# Antibody Fv variants against a DUF3303 domain-containing protein

The target is a DUF3303 domain-containing protein from Cyanobacteriota.

Target sequence: MTFYELIWRGEGCGDAADLEEALAFFQELKPKTMDWQAVCADPQYSPTIRRYTSFEAFLDNEDEVETIHPSADLLQRFAPEGPDA

Starting Fv, numbered sequentially along each chain: VH: EVQLVESGGGLVQPGGSLRLSCAASGFTLIFKWMNWVRQAPGKGLEWVGEIISHRGGPTTHYAESVKGRFTISRDDSKNSLYLQMNSLKTEDTAVYYCARLRVKKPFPGLPNIGGSPWGQGTTVTVSS VL: DIVMTQTPLSLSVTPGQPASISCKSSQSLLYKSGRNFLNWVLQKPGQSPQRLIYEASNRDSGVPDRFSGSGSGTDFTLKISRVEAEDVGVYYCMQYSSGITFGQGTKLEIK

Backbone model:
């Protein structure tokens, strides 16, 4: 089963079963004072996703099979429900 | 400042129980391998067990010498790690450390986070 | 279980002289990516252990460059180019390829 490691500020911070869940997870980490354009432009945050073939592959320190650097636009599309919710 | 602080050690009779705590600061325990290691008086380091929390629940591994008697758990809201020790034996007498032992592949473009800390340890004495 | 064997178990060195500690594993610690799952740990007298070397050859932050690690697979070496008084303690290798295992330790003393 595919496993996604979520990376924020140079640390593994969580996991996800698919890309949509991963993108939604980053919304809880974004500083309220910044938009995604600002976050992605600042290398100290560097939201990154590593995909592994399985959780066991991740535990066994196998290399990821894909690294994904989501764009500000992509992250913005997964922003949580706005004030009209 | 990454820091680990153990507590809960003490004197206990054979067959007794004791619960150790490890409080982490400067990083979150979520999604990280955390370990318990012990050192009997005048002896070397002995691995006790490890835990990692992930969305599917915790995964734990134990040394054969403690399997079935010791349980590692964590409370993410308190950023704390625990070692429940049951059916204690005199050979469990040791200083117990919590530590980050496993090293993950470095994240490109970011500096390596400083050394994985060991706590200062907490002493468990199992004696009549 | 992977057994870690250190030699020597005790080492007495004149200050300023080099020291060398060997660690052998019962199974290869070399992962397909070329990384070796071996760390070196030092416990100074009266202190908690601390990591010196990770992945066989990488010095941890703040570790003097007189310490170097080398080797791959099953044979690993920690070298100190010029031993100083503050280097006294017990040195452990540890593997994390399959479970976690420490070597027996090598006690370094000043002559």
């Amino acid at each position: 089963m595919t496993f996604y490691e979520l990376i924020w500020r140079g640390e593994g911070c969580g996991d996800a079963a698919d890309l949509e869940e991963a993108l939604a997870f980053f919304q809880e980490l974004k500083p309220k004072t910044m938009d995604w354009q600002a976050v992605c432009a600042d290398p100290q945050y560097s939201p990154t996703i590593r995909r592994y073939t399985s959780f066991e592959a991740f535990l066994d320190n196998e290399d990821e099979v894909e690294t994904i650097h989501p764009s500000a636009d992509l992250l913005q599309r997964f922003a949580p429900e706005g004030p009209d919710a | 400042e990454v820091q680990l602080v153990e507590s809960g050690g003490g004197l206990v009779q054979p067959g007794g129980s004791l619960r150790l705590s490890c409080a982490a600061s400067g990083f979150t325990l979520i999604f990280k391998w955390m370990n318990w290691v012990r050192q009997a008086p005048g002896k070397g380091l002995e691995w006790v067990g490890e835990i990692i929390s992930h969305r599917g629940g915790p995964t734990t591994h134990y040394a054969e010498s403690v399997k079935g008697r010791f349980t590692i758990s964590r409370d993410d809201s308190k950023n704390s790690l625990y070692l429940q020790m049951n059916s204690l034996k005199t050979e469990d007498t040791a200083v117990y450390y919590c530590a980050r032992l496993r090293v993950k592949k470095p994240f490109p473009g970011l500096p390596n986070i400083g050394g994985s800390p060991w706590g200062q340890g907490t002493t468990v004495t199992v004696s009549s | 279980d992977i057994v870690m064997t250190q030699t020597p178990l005790s080492l007495s060195v004149t200050p300023g002289q080099p020291a060398s500690i060997s660690c052998k594993s019962s199974q290869s610690l070399l992962y397909k990516s070329g990384r070796n799952f071996l760390n070196w740990v030092l416990q100074k007298p009266g202190q908690s252990p601390q990591r010196l070397i990770y992945e066989a050859s990488n010095r941890d932050s703040g570790v003097p460059d007189r310490f170097s690690g080398s080797g791959s697979g099953t044979d690993f070496t920690l070298k100190i180019s010029r031993v100083e008084a503050e280097d006294v303690g017990v040195y452990y290798c540890m593997q994390y390829s399959s479970g976690i295992t420490f070597g027996q330790g090598t006690k370094l003393e000043i002559k």

All structures and binding effects described here are computed predictions, not experimental measurements.

## Trial 1

Heavy H54->I + heavy V103->S is predicted to weaken binding. In the parent sequence, heavy H54 in CDR-H2 rests against target F55, while heavy V103 in CDR-H3 only grazes target N61. The variant cannot be placed reliably, so the loss of a favorable ring-to-ring contact is only a possible explanation. Neither edit is kept.

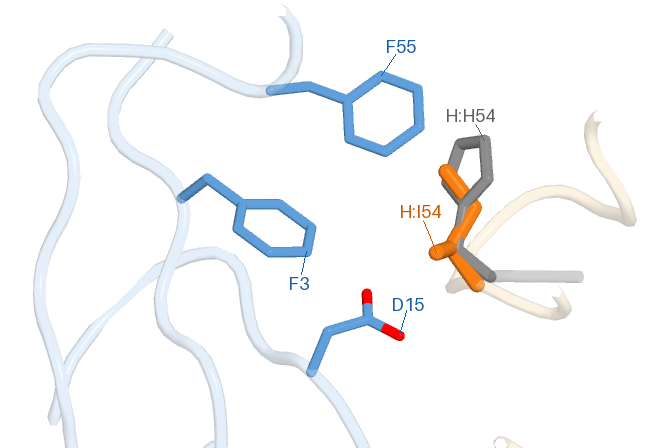
Heavy H54->I near target F3, D15 and F55, with the old side chain gray, the new one orange and target residues blue. Throughout, dashed lines are the polar contacts of just the one model drawn; the discussion ignores those that don't recur across predictions.

## Trial 2

Heavy W33->F + light K32->S is predicted to strengthen binding. In CDR-H1, heavy W33 lies against target L59, whereas phenylalanine reaches both F58 and L59, suggesting that the smaller ring fits this hydrophobic helical patch better. Light position 32, in CDR-L1, makes no lasting contact before or after, although its contribution cannot be separated. Both edits enter the parent sequence.

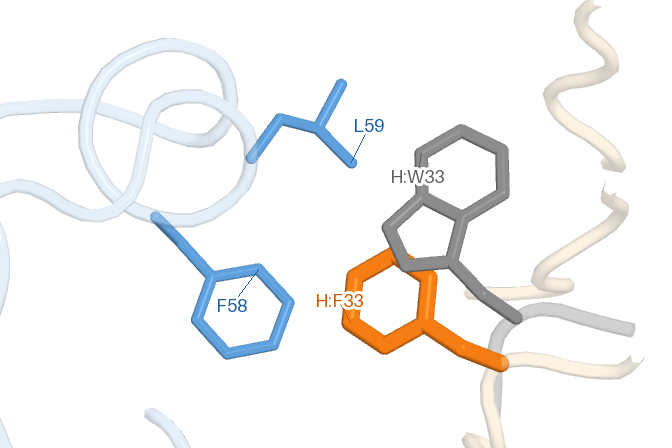
Heavy W33->F beside target F58 and L59.

## Trial 3

With heavy K32->N + heavy I52->F, binding is predicted to weaken sharply. Heavy K32 in CDR-H1 lies along target E11 and hydrogen-bonds to the G12 backbone, while heavy I52 in CDR-H2 meets target F58. Asparagine may be too short, or phenylalanine too bulky, but the variant has no trustworthy pose to confirm either. The parent sequence stands.

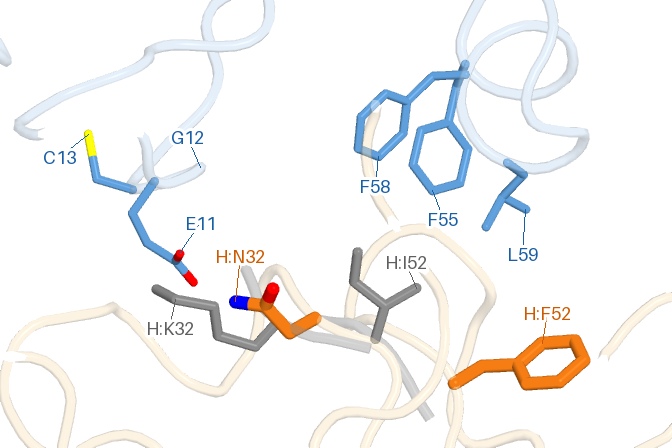
Heavy K32->N + heavy I52->F with target E11, G12, F55 and F58.

## Trial 4

Heavy F33->W + heavy F107->Y is predicted to weaken binding greatly. The restored tryptophan keeps target L59 but loses F58. In CDR-H3, heavy F107 contacts target S46, T48 and H69, whereas tyrosine sits against I7, G10, E11 and R50 and hydrogen-bonds to E5. The backbone of light Y96 also loses its hydrogen bond to target N61, so the rearrangement may cost more than the new bond returns. Both edits are dropped.

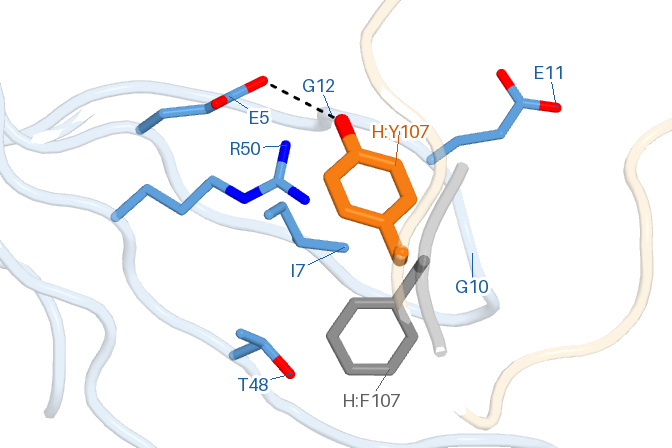
Heavy F107->Y among target E5, I7, G10, E11 and R50.

## Trial 5

The pair heavy G114->Q + light F37->L is predicted to strengthen binding. Heavy Q114 in CDR-H3 brushes target G10 and E11, where glycine has no persistent contact, and light L37 in CDR-L1 meets target N61 just as phenylalanine does. Elsewhere, heavy K105 gains a salt bridge to target D63, so the benefit may be partly indirect. Both edits are carried forward.

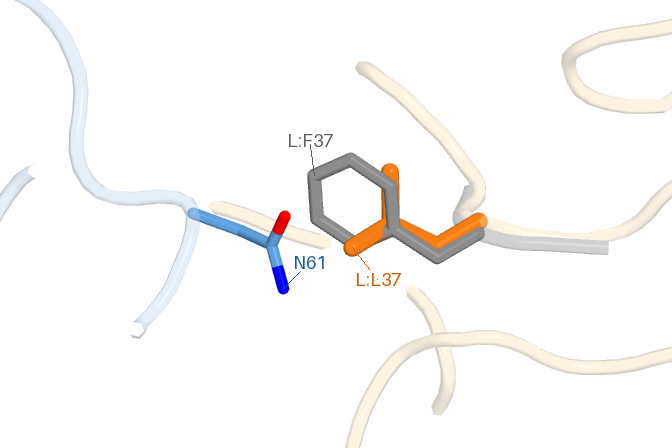
Light F37->L next to target N61.

## Trial 6

Binding is predicted to weaken with light S33->Y + light R35->T, both in CDR-L1. Tyrosine replaces a glancing contact with target D63 by a hydrogen bond to E64, and heavy Q114 settles against target E11. Threonine gives up arginine's faint contact with target N61. These contacts do not explain the decline, though removing a positive charge near an acidic loop could contribute. The parent sequence is retained.

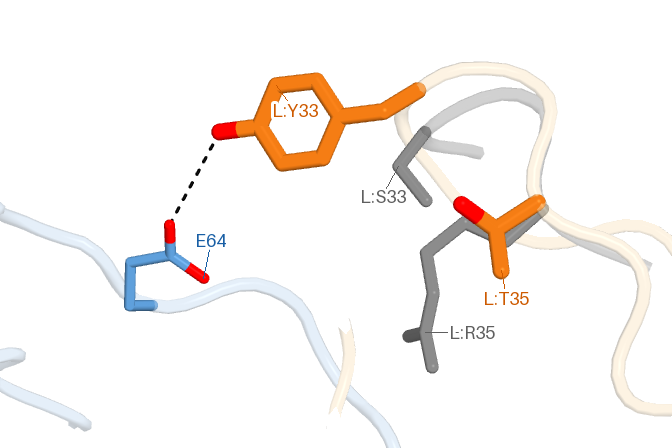
Light S33->Y + light R35->T near target E64, with the old binder overlaid on the new pose.

## Trial 7

Heavy I30->N + light S33->Q is predicted to leave binding about the same. Heavy I30 in CDR-H1 skims target G12 and C13, and asparagine forms a hydrogen bond to the C13 backbone. Light Q33 loses serine's marginal contact with target D63, while heavy K105 comes to lie against target R50. The new hydrogen bond may merely replace one to water. Neither edit is adopted.

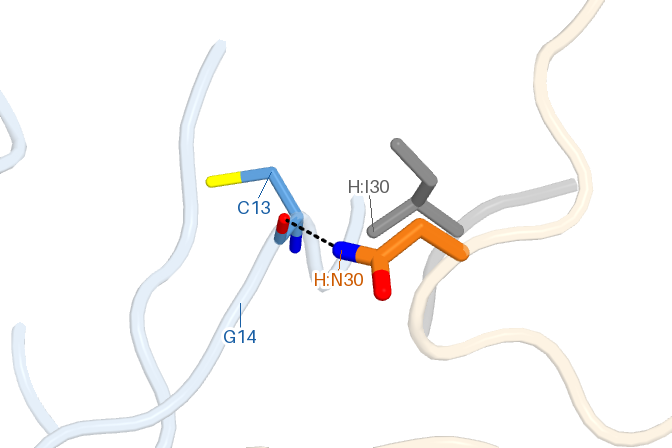
Heavy I30->N beside target C13 and G14.

## Trial 8

For heavy Q114->Y + light S33->Q, predicted binding is essentially unchanged. Heavy Y114 engages target E11 more closely than glutamine, adding a hydrogen bond from its own backbone, while light Q33 only grazes target D63 and E64. Nearby, heavy K104, K105 and L110 gain contacts as heavy R102, P106 and I113 lose some. The changes along CDR-H3 seem to cancel, and the parent sequence stays.

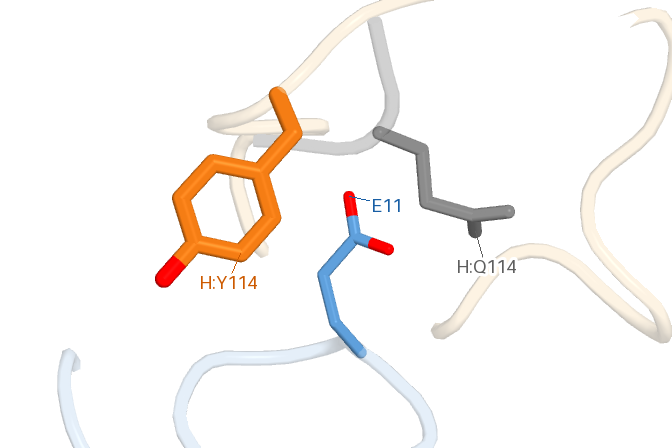
Heavy Q114->Y at target E11, with the old binder superposed on the new pose.

## Trial 9

Heavy R100->Y + heavy K104->W is predicted to weaken binding severely. In the parent sequence, heavy R100 forms a salt bridge with target E11 and heavy K104 lies against target F58. The variant's placement is uncertain, but trading positive CDR-H3 side chains for bulky aromatics plausibly suits this acidic surface poorly. Both edits are discarded.

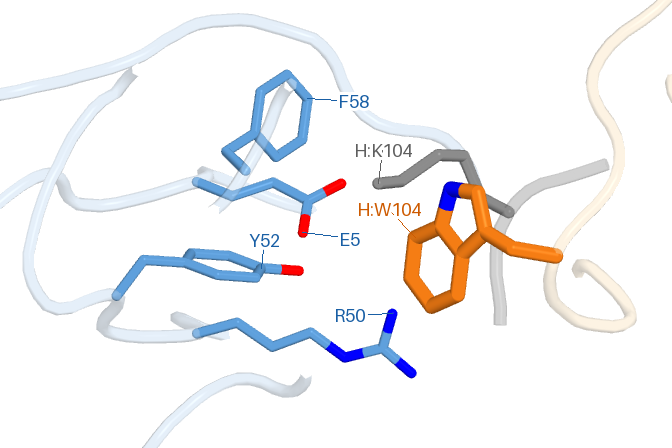
Heavy K104->W near target E5, R50, Y52 and F58, with the variant laid onto the earlier design's pose.

## Trial 10

Heavy F31->Y + light Y31->F is predicted to weaken binding substantially. Heavy F31 in CDR-H1 nestles among target F3, E5, F58 and the strand from G12 to D15; tyrosine retains only C13, G14 and D15. Light F31 in CDR-L1 preserves the contact with target N61, but heavy K105 loses its bridge to target D63 and heavy I113 leaves target E11. The pocket probably tolerates a hydroxyl poorly, though the light edit may also matter. Neither is kept.

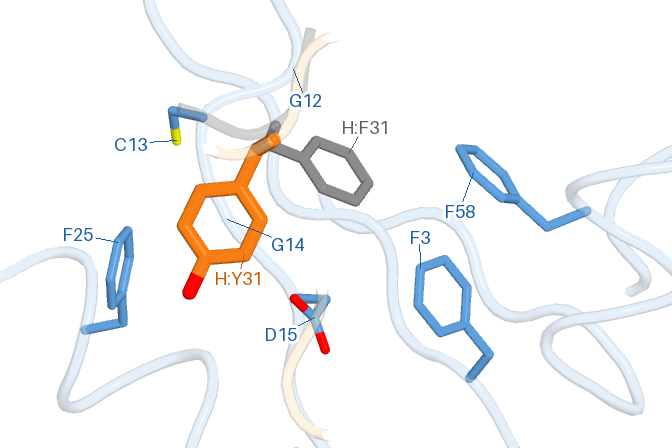
Heavy F31->Y with target F3, G12 to D15 and F58.

## Trial 11

With heavy T59->I + heavy R102->L, binding is predicted to weaken markedly. Heavy position 59, in CDR-H2, touches target F55 with either side chain. Heavy R102 in CDR-H3 hydrogen-bonds to target N61 and the L59 backbone, which a leucine side chain cannot do, and heavy I113 also loses target E11. New hydrogen bonds from heavy K104 to target F58 and N61 apparently fail to compensate. The parent sequence is unchanged.

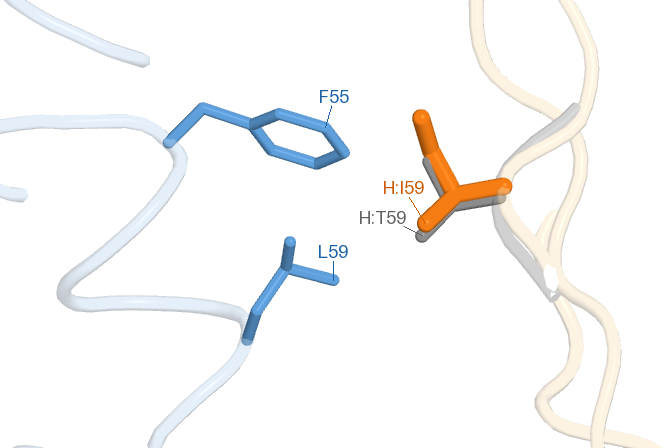
Heavy T59->I beside target F55 and L59.

## Trial 12

Heavy R55->Y + light Y31->L is predicted to weaken binding by a wide margin. In CDR-H2, heavy Y55 keeps the backbone hydrogen bond to target D15 but, being neutral, forfeits the salt bridge to E21. Light L31 scarcely reaches target N61, heavy R102 loses its bond to that residue, and heavy I113 parts from target E11. Lost charge pairing and looser packing could both contribute, and the edits are dropped.

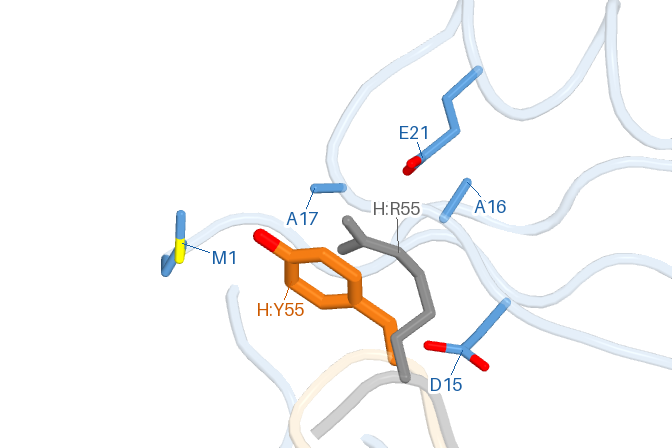
Heavy R55->Y near target D15, A16, A17 and E21.

## Trial 13

Heavy R55->K + heavy F107->L is predicted to strengthen binding. Lysine preserves both the backbone hydrogen bond to target D15 and the salt bridge to E21, consistent with charge mattering here. Heavy F107 only skims target R50 in the current parent sequence, whereas the smaller leucine settles onto the strand residues I7 and T48.

Heavy K104 gains hydrogen bonds to target F58 and N61, and heavy K105 rests against target R50, although heavy I52 loses target F58 and heavy R102 its bond to target N61. Neither edit can be credited alone, and both join the parent sequence.

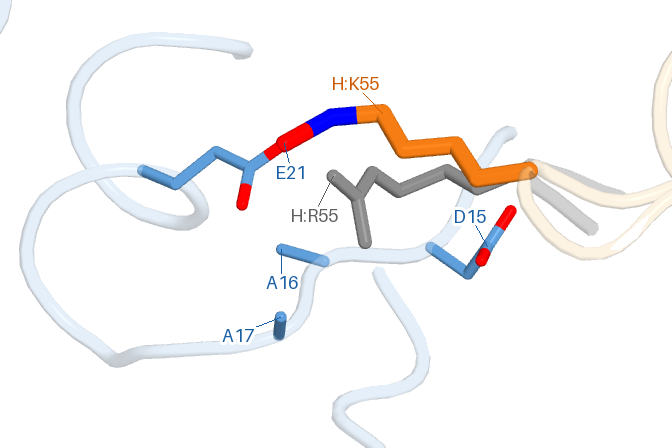
Heavy R55->K with target D15, A16, A17 and E21.

## Trial 14

The CDR-H3 pair heavy K105->R + heavy P106->W is predicted to weaken binding greatly. Heavy K105 bridges target D63 and E64; arginine keeps only the E64 bridge and brings its charge close to target R50. Tryptophan loses the hydrogen bond that proline's backbone makes to R50. Repulsion and an altered loop shape probably outweigh gains elsewhere, such as a hydrogen bond from light S33 to target D63. Neither edit is retained.

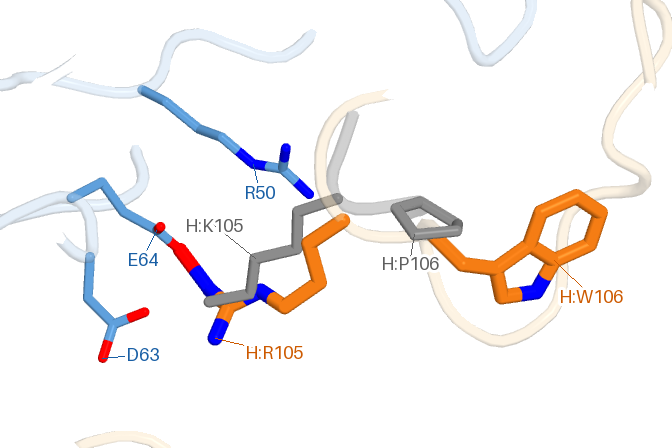
Heavy K105->R + heavy P106->W beside target R50, D63 and E64.

## Trial 15

Heavy F31->R + heavy I113->Y is predicted to weaken binding sharply. Heavy R31 gains a salt bridge to target D15 but abandons F3, E5, G12 and F58. In CDR-H3, heavy I113 sits firmly against target G10 and E11, whereas tyrosine only brushes R9 through E11. The charge pair seems a poor exchange for the lost packing, and the parent sequence stands.

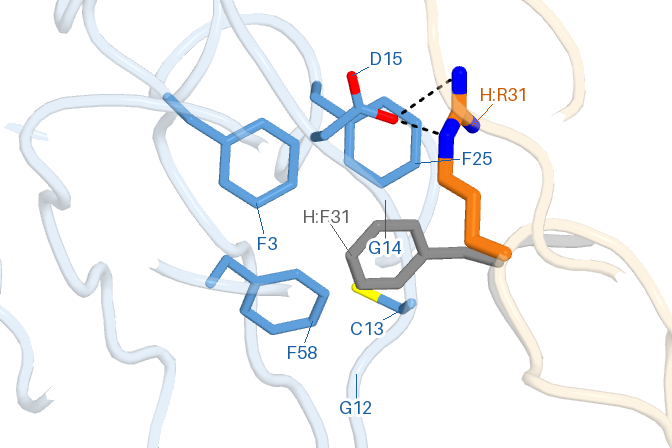
Heavy F31->R among target F3, G12 to D15 and F58.

## The final design and what the target favors

The best design comes from trial 13 and is predicted to bind far more strongly than the start, with a confidently modelled interface. It carries heavy W33->F + heavy R55->K + heavy F107->L + heavy G114->Q + light K32->S + light F37->L.

Final Fv: VH: EVQLVESGGGLVQPGGSLRLSCAASGFTLIFKFMNWVRQAPGKGLEWVGEIISHKGGPTTHYAESVKGRFTISRDDSKNSLYLQMNSLKTEDTAVYYCARLRVKKPLPGLPNIQGSPWGQGTTVTVSS VL: DIVMTQTPLSLSVTPGQPASISCKSSQSLLYSSGRNLLNWVLQKPGQSPQRLIYEASNRDSGVPDRFSGSGSGTDFTLKISRVEAEDVGVYYCMQYSSGITFGQGTKLEIK

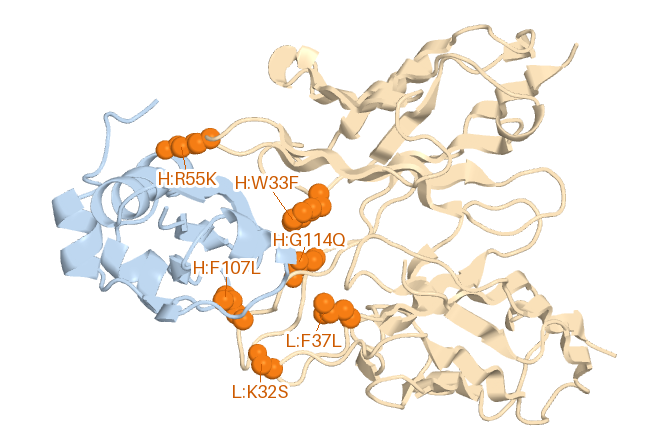
The whole final complex, with the target pale blue, the binder pale orange and side chains that differ from the start as orange spheres.

Because the edits come in pairs, preferences at single positions remain inferences. The predictions favor closely fitting nonpolar side chains: phenylalanine at heavy 31 between target F3, F58 and the G12 to D15 strand, phenylalanine at heavy 33 against target F58 and L59, leucine at heavy 107 on target I7 and T48, and isoleucine at heavy 113 along target G10 and E11. Heavy H54 covers target F55, while light Y31 and L37 meet target N61.

Around this packing, they favor positive side chains: heavy K55 for target E21, heavy R100 for target E11, and heavy K105 for target D63 and E64. They also support keeping hydrogen-bond donors at heavy 32, 102 and 104, and proline at heavy 106 for its backbone bond to target R50. They argue against removing these charges, putting a hydroxyl or a charge at heavy 31, or introducing larger aromatics into CDR-H3 where it already fits closely.